# An antibody Fv against a Caudoviricetes coil containing protein

The surface covered by this antibody Fv consisted mostly of loops, including the N-terminal segment, beside a hydrophobic patch of strand. It belongs to a coil containing protein from an unclassified Caudoviricetes phage, and the sequence used may be one domain. Binding was never measured; every structure and outcome here came from a prediction model.

Target: MTKHRHYDLIVAKAANMDLVVFIKLGDQWQVTGCHDNQVINIASHYDYFLCLHQHKEACLHWLKGGEIECLEGGTWLPFRRSHEWKKEAAVMNPTTKIRIKPKKEKRWIAYNRTTGSTYGTFDTKEVCEGYHPEHQHIEIEAEV

Starting design: VH: QVQLQESGAELVRPGASVKLSCKASGYTSKHADMNWVKQRPGQGLEWIGNIETDTGYINYNQKFKDKATLTVDKSSNTAYIQLSSPTSEDSAVYYCTRSEKEYHYWGQGTTLTVSA VL: DIQLTQSPALMSASPGEKVTMTCSASSSVLFVYWYQQKPRSSPKPWIYLTSKLNSGVPARFSGSGSGTSYSLTISSMEAEDAATYYCQQESASSVTFGGGTKLELK

Numbering is sequential along each chain. Binder residues are marked VH or VL, and unmarked residues are the target's. Each mutant was compared with the template, the best design so far, which stayed in place unless a replacement is stated.

## 1. VH 99 and VL 28

VH Ser99Lys + VL Ser28Ala was expected to weaken binding greatly. The mutant had no reliable pose. VH Ser99 had packed against His45, whereas VL Ser28 only grazed Val39 and Asn41. A long lysine may not fit beside the histidine.

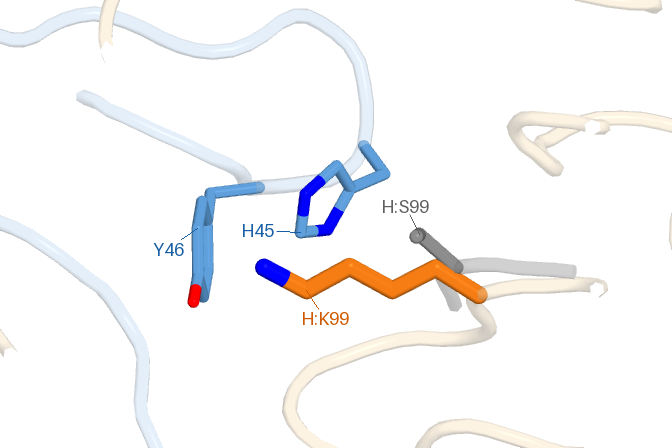
VH Ser99Lys overlaid on the template's pose near His45 and Tyr46, with the old side chain gray, the new orange and the target blue. Each close-up shows one of several predicted models, with close polar atoms joined by dashes; some don't hold up in repeat predictions, and the text doesn't count them.

## 2. VH 56 and VH 100

If VH Gly56His + VH Glu100Asn was applied, predicted binding fell sharply. No dependable pose emerged. The original residues only brushed Thr2 and His45, respectively, so contacts do not explain the loss. Replacing glycine may have strained CDR-H2.

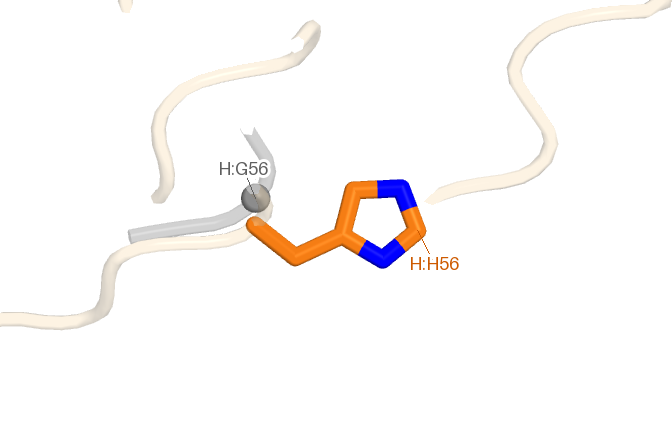
VH Gly56His overlaid on the template's pose, with no target residue close enough to draw.

## 3. VL 28 and VL 31

According to the prediction, VL Ser28Pro + VL Phe31Glu made the binder worse at holding the target. VL Pro28 reached His35, but VL Glu31 only skimmed Leu25 and Gln30, where phenylalanine had packed on Ile23 and Leu25. A carboxylate probably suited that hydrophobic patch poorly. VL Ala92 also lost its backbone hydrogen bond to His4.

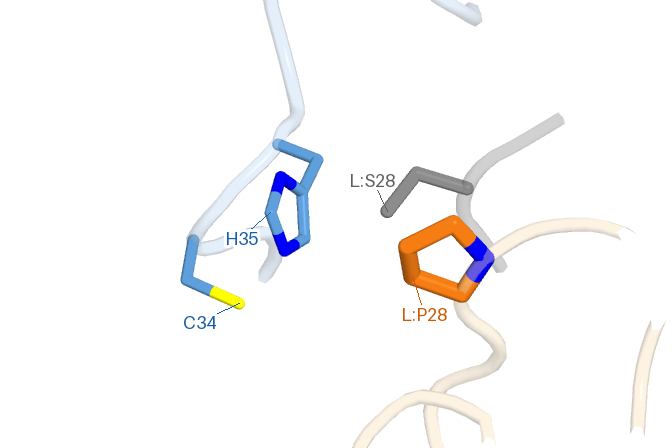
VL Ser28Pro beside Cys34 and His35.

## 4. VH 99 and VL 31

Where VH Ser99Pro + VL Phe31Leu was made, modelled affinity dropped steeply. The mutant could not be placed with confidence. Proline may have distorted CDR-H3 beside His45, and leucine offered Ile23 and Leu25 less surface than the ring had.

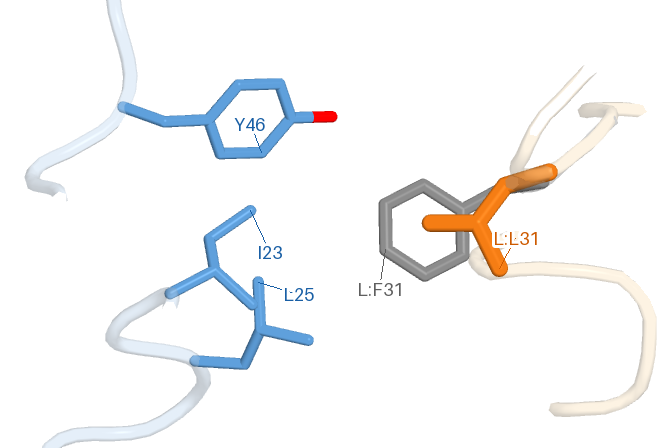
VL Phe31Leu overlaid on the template's pose near Ile23, Leu25 and Tyr46.

## 5. VH 55 and VH 99

VH Thr55Asp + VH Ser99Asn was expected to weaken binding severely. The pose was again uncertain. VH Thr55 had only lightly touched Thr2 and Lys3. Three different replacements of VH Ser99 had now accompanied a lost pose, suggesting a tight fit against His45, though none was tested alone.

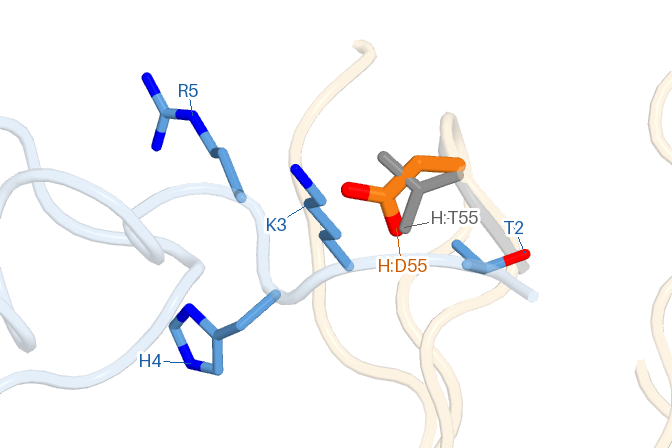
VH Thr55Asp near Thr2, Lys3, His4 and Arg5.

## 6. VH 55 and VL 28

If VH Thr55Asn + VL Ser28Tyr was applied, predicted binding went up. Both positions had been marginal. Now VH Asn55 packed on Thr2 and hydrogen-bonded to the Lys3 backbone, and VH Tyr57 also reached Thr2. VL Tyr28 lay against Asp36, its backbone bonding to Asn37. Extending opposite edges of the interface probably helped, and this mutant became the template.

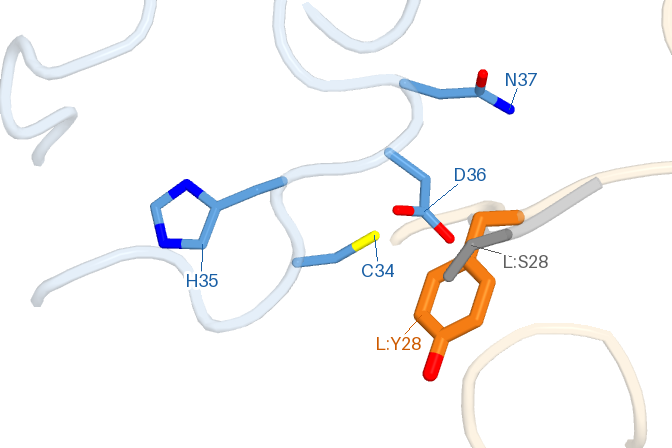
VL Ser28Tyr beside Cys34, His35, Asp36 and Asn37.

## 7. VL 29 and VL 31

According to the prediction, VL Val29Asn + VL Phe31Thr left the binder far worse at holding the target. VL Asn29 grazed Asn41, as valine had. VL Thr31 made no lasting contact, giving up the ring's packing on Ile23, Leu25 and Tyr46. New contacts from VL Leu30 to Ile23 and VL Ala92 to Ile42 apparently could not compensate.

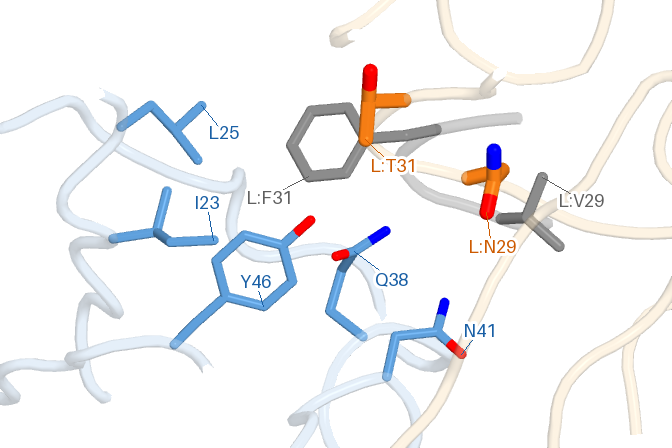
VL Phe31Thr and VL Val29Asn with Ile23, Leu25, Gln38, Asn41 and Tyr46.

## 8. VH 33 and VH 52

Where VH Asp33Thr + VH Glu52Tyr was made, computed affinity fell a long way. VH Thr33 still packed on His45 but lacked aspartate's hydrogen bond to Ser44. VH Tyr52 rested on Ser44 and His45, without glutamate's bond to the Arg5 backbone. The pose shifted, giving VH Lys101 a salt bridge to Asp47 but breaking bonds from VH His31 to Arg5 and VH Asn55 to Lys3. The two acids had probably helped position the binder.

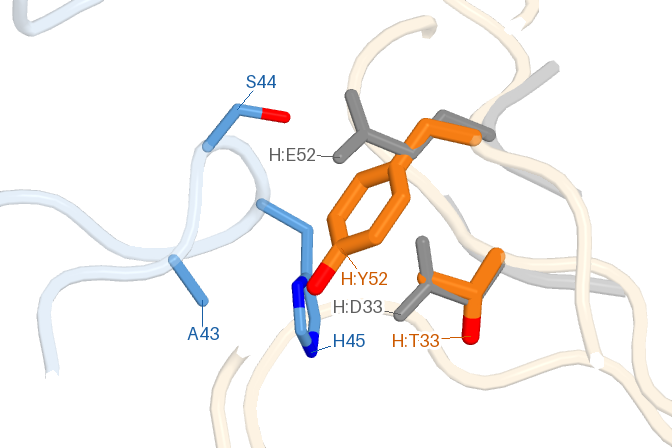
VH Glu52Tyr and VH Asp33Thr near Ala43, Ser44 and His45, with the template overlaid on the mutant's pose.

## 9. VH 33 and VL 90

VH Asp33Glu + VL Glu90Asp was expected to improve binding. Both charges stayed, but their reach changed. The longer VH Glu33 hydrogen-bonded to His45 instead of Ser44. The shorter VL Asp90 kept its bonds to His45 and Tyr46 and now packed on both.

Backbone bonds formed from VL Tyr28 to Asn41 and VL Ser91 to Ile42, while VH Lys101 lost one and VL Ala92 two. The acids seemingly fitted better around His45, and both were carried into the new template.

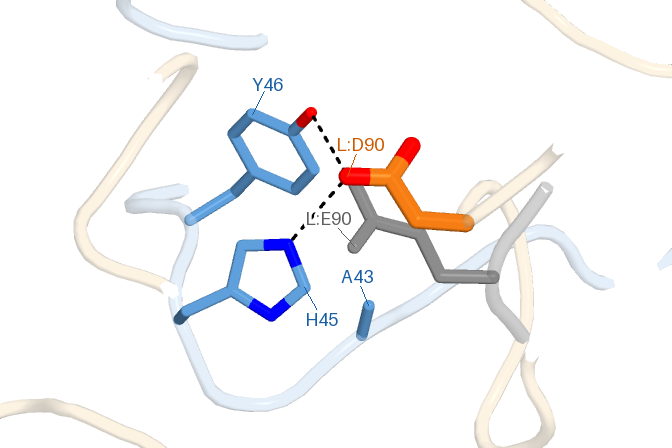
VL Glu90Asp beside Ala43, His45 and Tyr46.

## 10. VH 29 and VL 92

If VH Ser29Phe + VL Ala92Arg was applied, modelled binding rose. VL Ala92 had only skirted Ile40 through Ala43, whereas arginine packed on Val39 and Asn41 and hydrogen-bonded to the latter, uses that suit its long stem and polar tip. VH Phe29 just brushed His45 and Asp47, where serine had no steady contact. Arginine looked the likelier contributor, though it was not isolated. This mutant became the template.

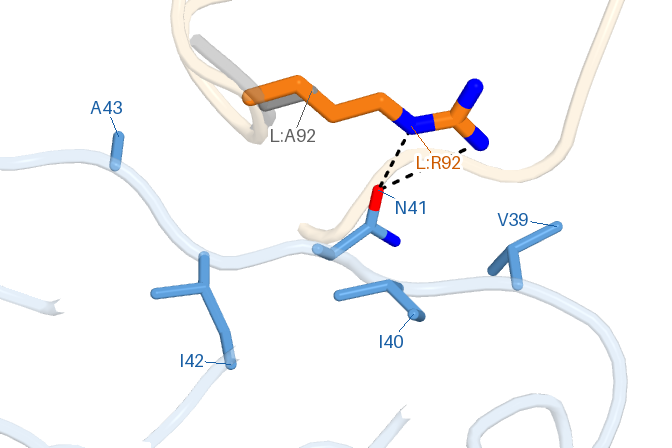
VL Ala92Arg beside Val39, Ile40, Asn41, Ile42 and Ala43.

## 11. VH 101 and VL 49

According to the prediction, VH Lys101Leu + VL Leu49Val made the binder much worse at holding the target. No trustworthy pose remained. VH Lys101 had bonded to His45 backbone to backbone, which leucine could also do in principle, so that contact explains little. Valine may have been too short to reach Leu25 as VL Leu49 had.

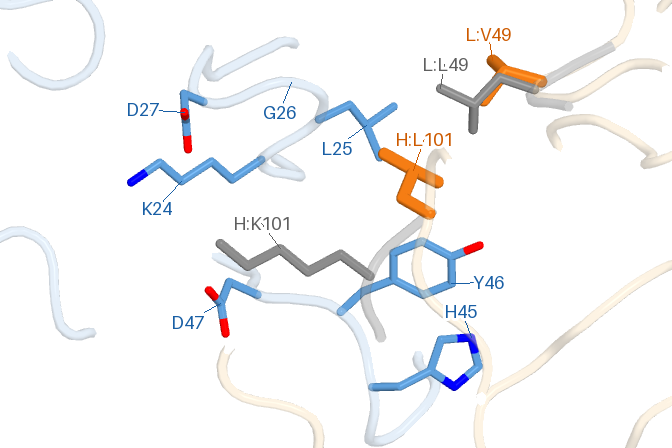
VH Lys101Leu and VL Leu49Val overlaid on the template's pose near Lys24 through Asp27 and His45 through Asp47.

## 12. VL 33 and VL 90

Where VL Tyr33Phe + VL Asp90Thr was made, predicted affinity plunged. The model found no convincing pose. The mutations removed a hydroxyl that bonded to Tyr46 and a carboxylate that bonded to both His45 and Tyr46, probably dismantling a central polar network.

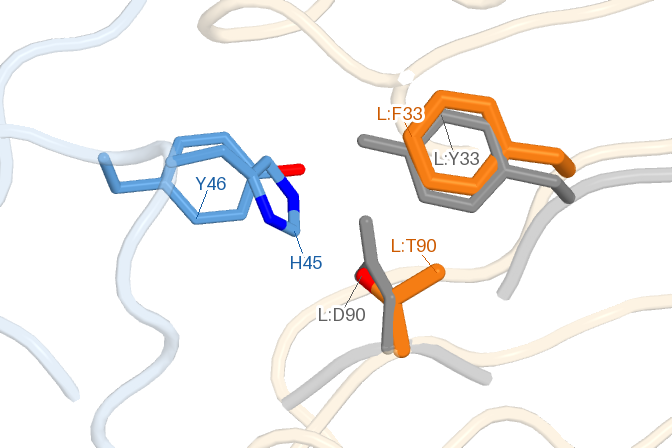
VL Asp90Thr and VL Tyr33Phe with His45 and Tyr46.

## 13. VH 52 and VL 31

VH Glu52Ser + VL Phe31Ile was expected to weaken binding substantially. VH Ser52 only grazed Ser44, losing glutamate's bonds to that residue and the Arg5 backbone. VL Ile31 kept Leu25 but not Ile23 or Tyr46, and VL Tyr28 let go of Val39 and Asn41. Both replacements appeared too short for their sites.

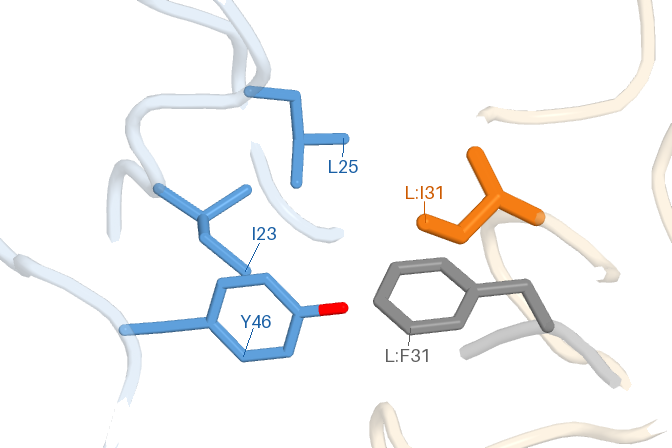
VL Phe31Ile near Ile23, Leu25 and Tyr46.

## 14. VL 49 and VL 90

If VL Leu49Trp + VL Asp90Glu was applied, computed binding went far down. VL Trp49 added Gly26 and Tyr46 to its Leu25 contact and hydrogen-bonded to Tyr46. VL Glu90, however, retained only the bond to His45, while VH Glu33 switched its bond from His45 to Ser44 and VH Glu52 lost its Ser44 bond. Glutamate at VL 90 had bonded to Tyr46 in the starting design, so the bulky tryptophan may have displaced it.

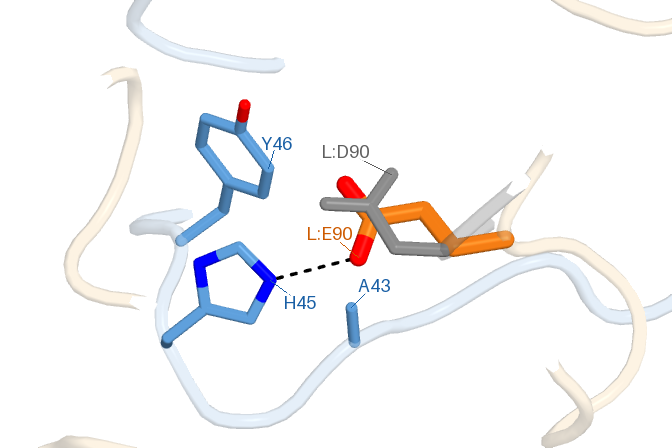
VL Asp90Glu beside Ala43, His45 and Tyr46.

## 15. VL 28 and VL 31

According to the prediction, VL Tyr28His + VL Phe31Ala made the binder far worse at holding the target. VL His28 merely brushed His35, where tyrosine had engaged His35, Val39 and Asn41. VL Ala31 made no steady contact, and VH Glu102 left Leu25. Shrinking both aromatics probably removed too much packing.

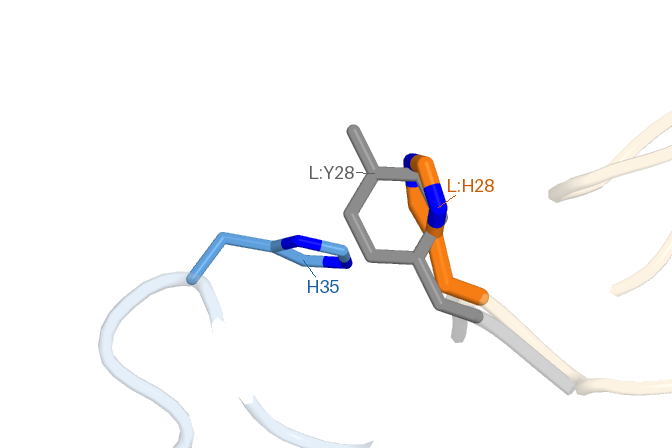
VL Tyr28His near His35, with the template overlaid on the mutant's pose.

## What the predictions favored

The best design was mutant 10, with a confident interface and far better predicted binding than the start. It carried VH Ser29Phe + Asp33Glu + Thr55Asn and VL Ser28Tyr + Glu90Asp + Ala92Arg.

Final design: VH: QVQLQESGAELVRPGASVKLSCKASGYTFKHAEMNWVKQRPGQGLEWIGNIETDNGYINYNQKFKDKATLTVDKSSNTAYIQLSSPTSEDSAVYYCTRSEKEYHYWGQGTTLTVSA VL: DIQLTQSPALMSASPGEKVTMTCSASSYVLFVYWYQQKPRSSPKPWIYLTSKLNSGVPARFSGSGSGTSYSLTISSMEAEDAATYYCQQDSRSSVTFGGGTKLELK

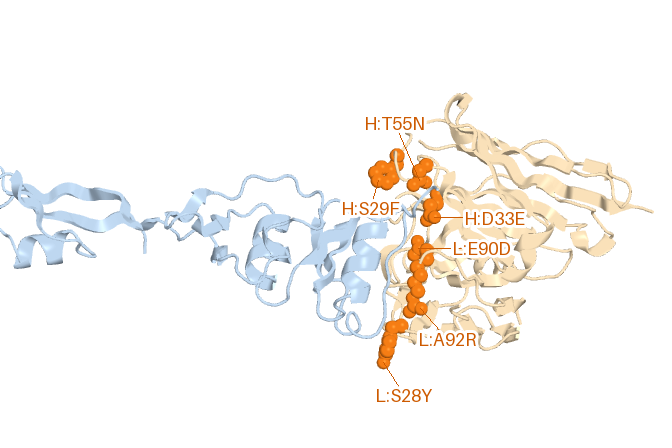
The final complex, target pale blue and binder pale orange, with changed side chains as orange spheres.

All mutations came in pairs, so preferences at single positions remain inferences. Around His45 and Tyr46, the predictions favored a polar network: the longer acid at VH 33, the shorter at VL 90, a tyrosine hydroxyl at VL 33 and a small serine at VH 99. Ile23 and Leu25 favored hydrophobic cover from VL Phe31, supported at Leu25 by VL Leu49.

The N-terminal segment suited hydrogen-bonding partners, VH Glu52 and VH Asn55, with VH Tyr57 packing alongside. The loop from His35 to Asn41 suited large side chains with polar tips, VL Tyr28 and VL Arg92.

The predictions argued against replacing VH Ser99, VH Glu52 or VL Phe31, neutralizing the central acids, or adding contacts at the expense of the hydrogen bonds to His45 and Tyr46.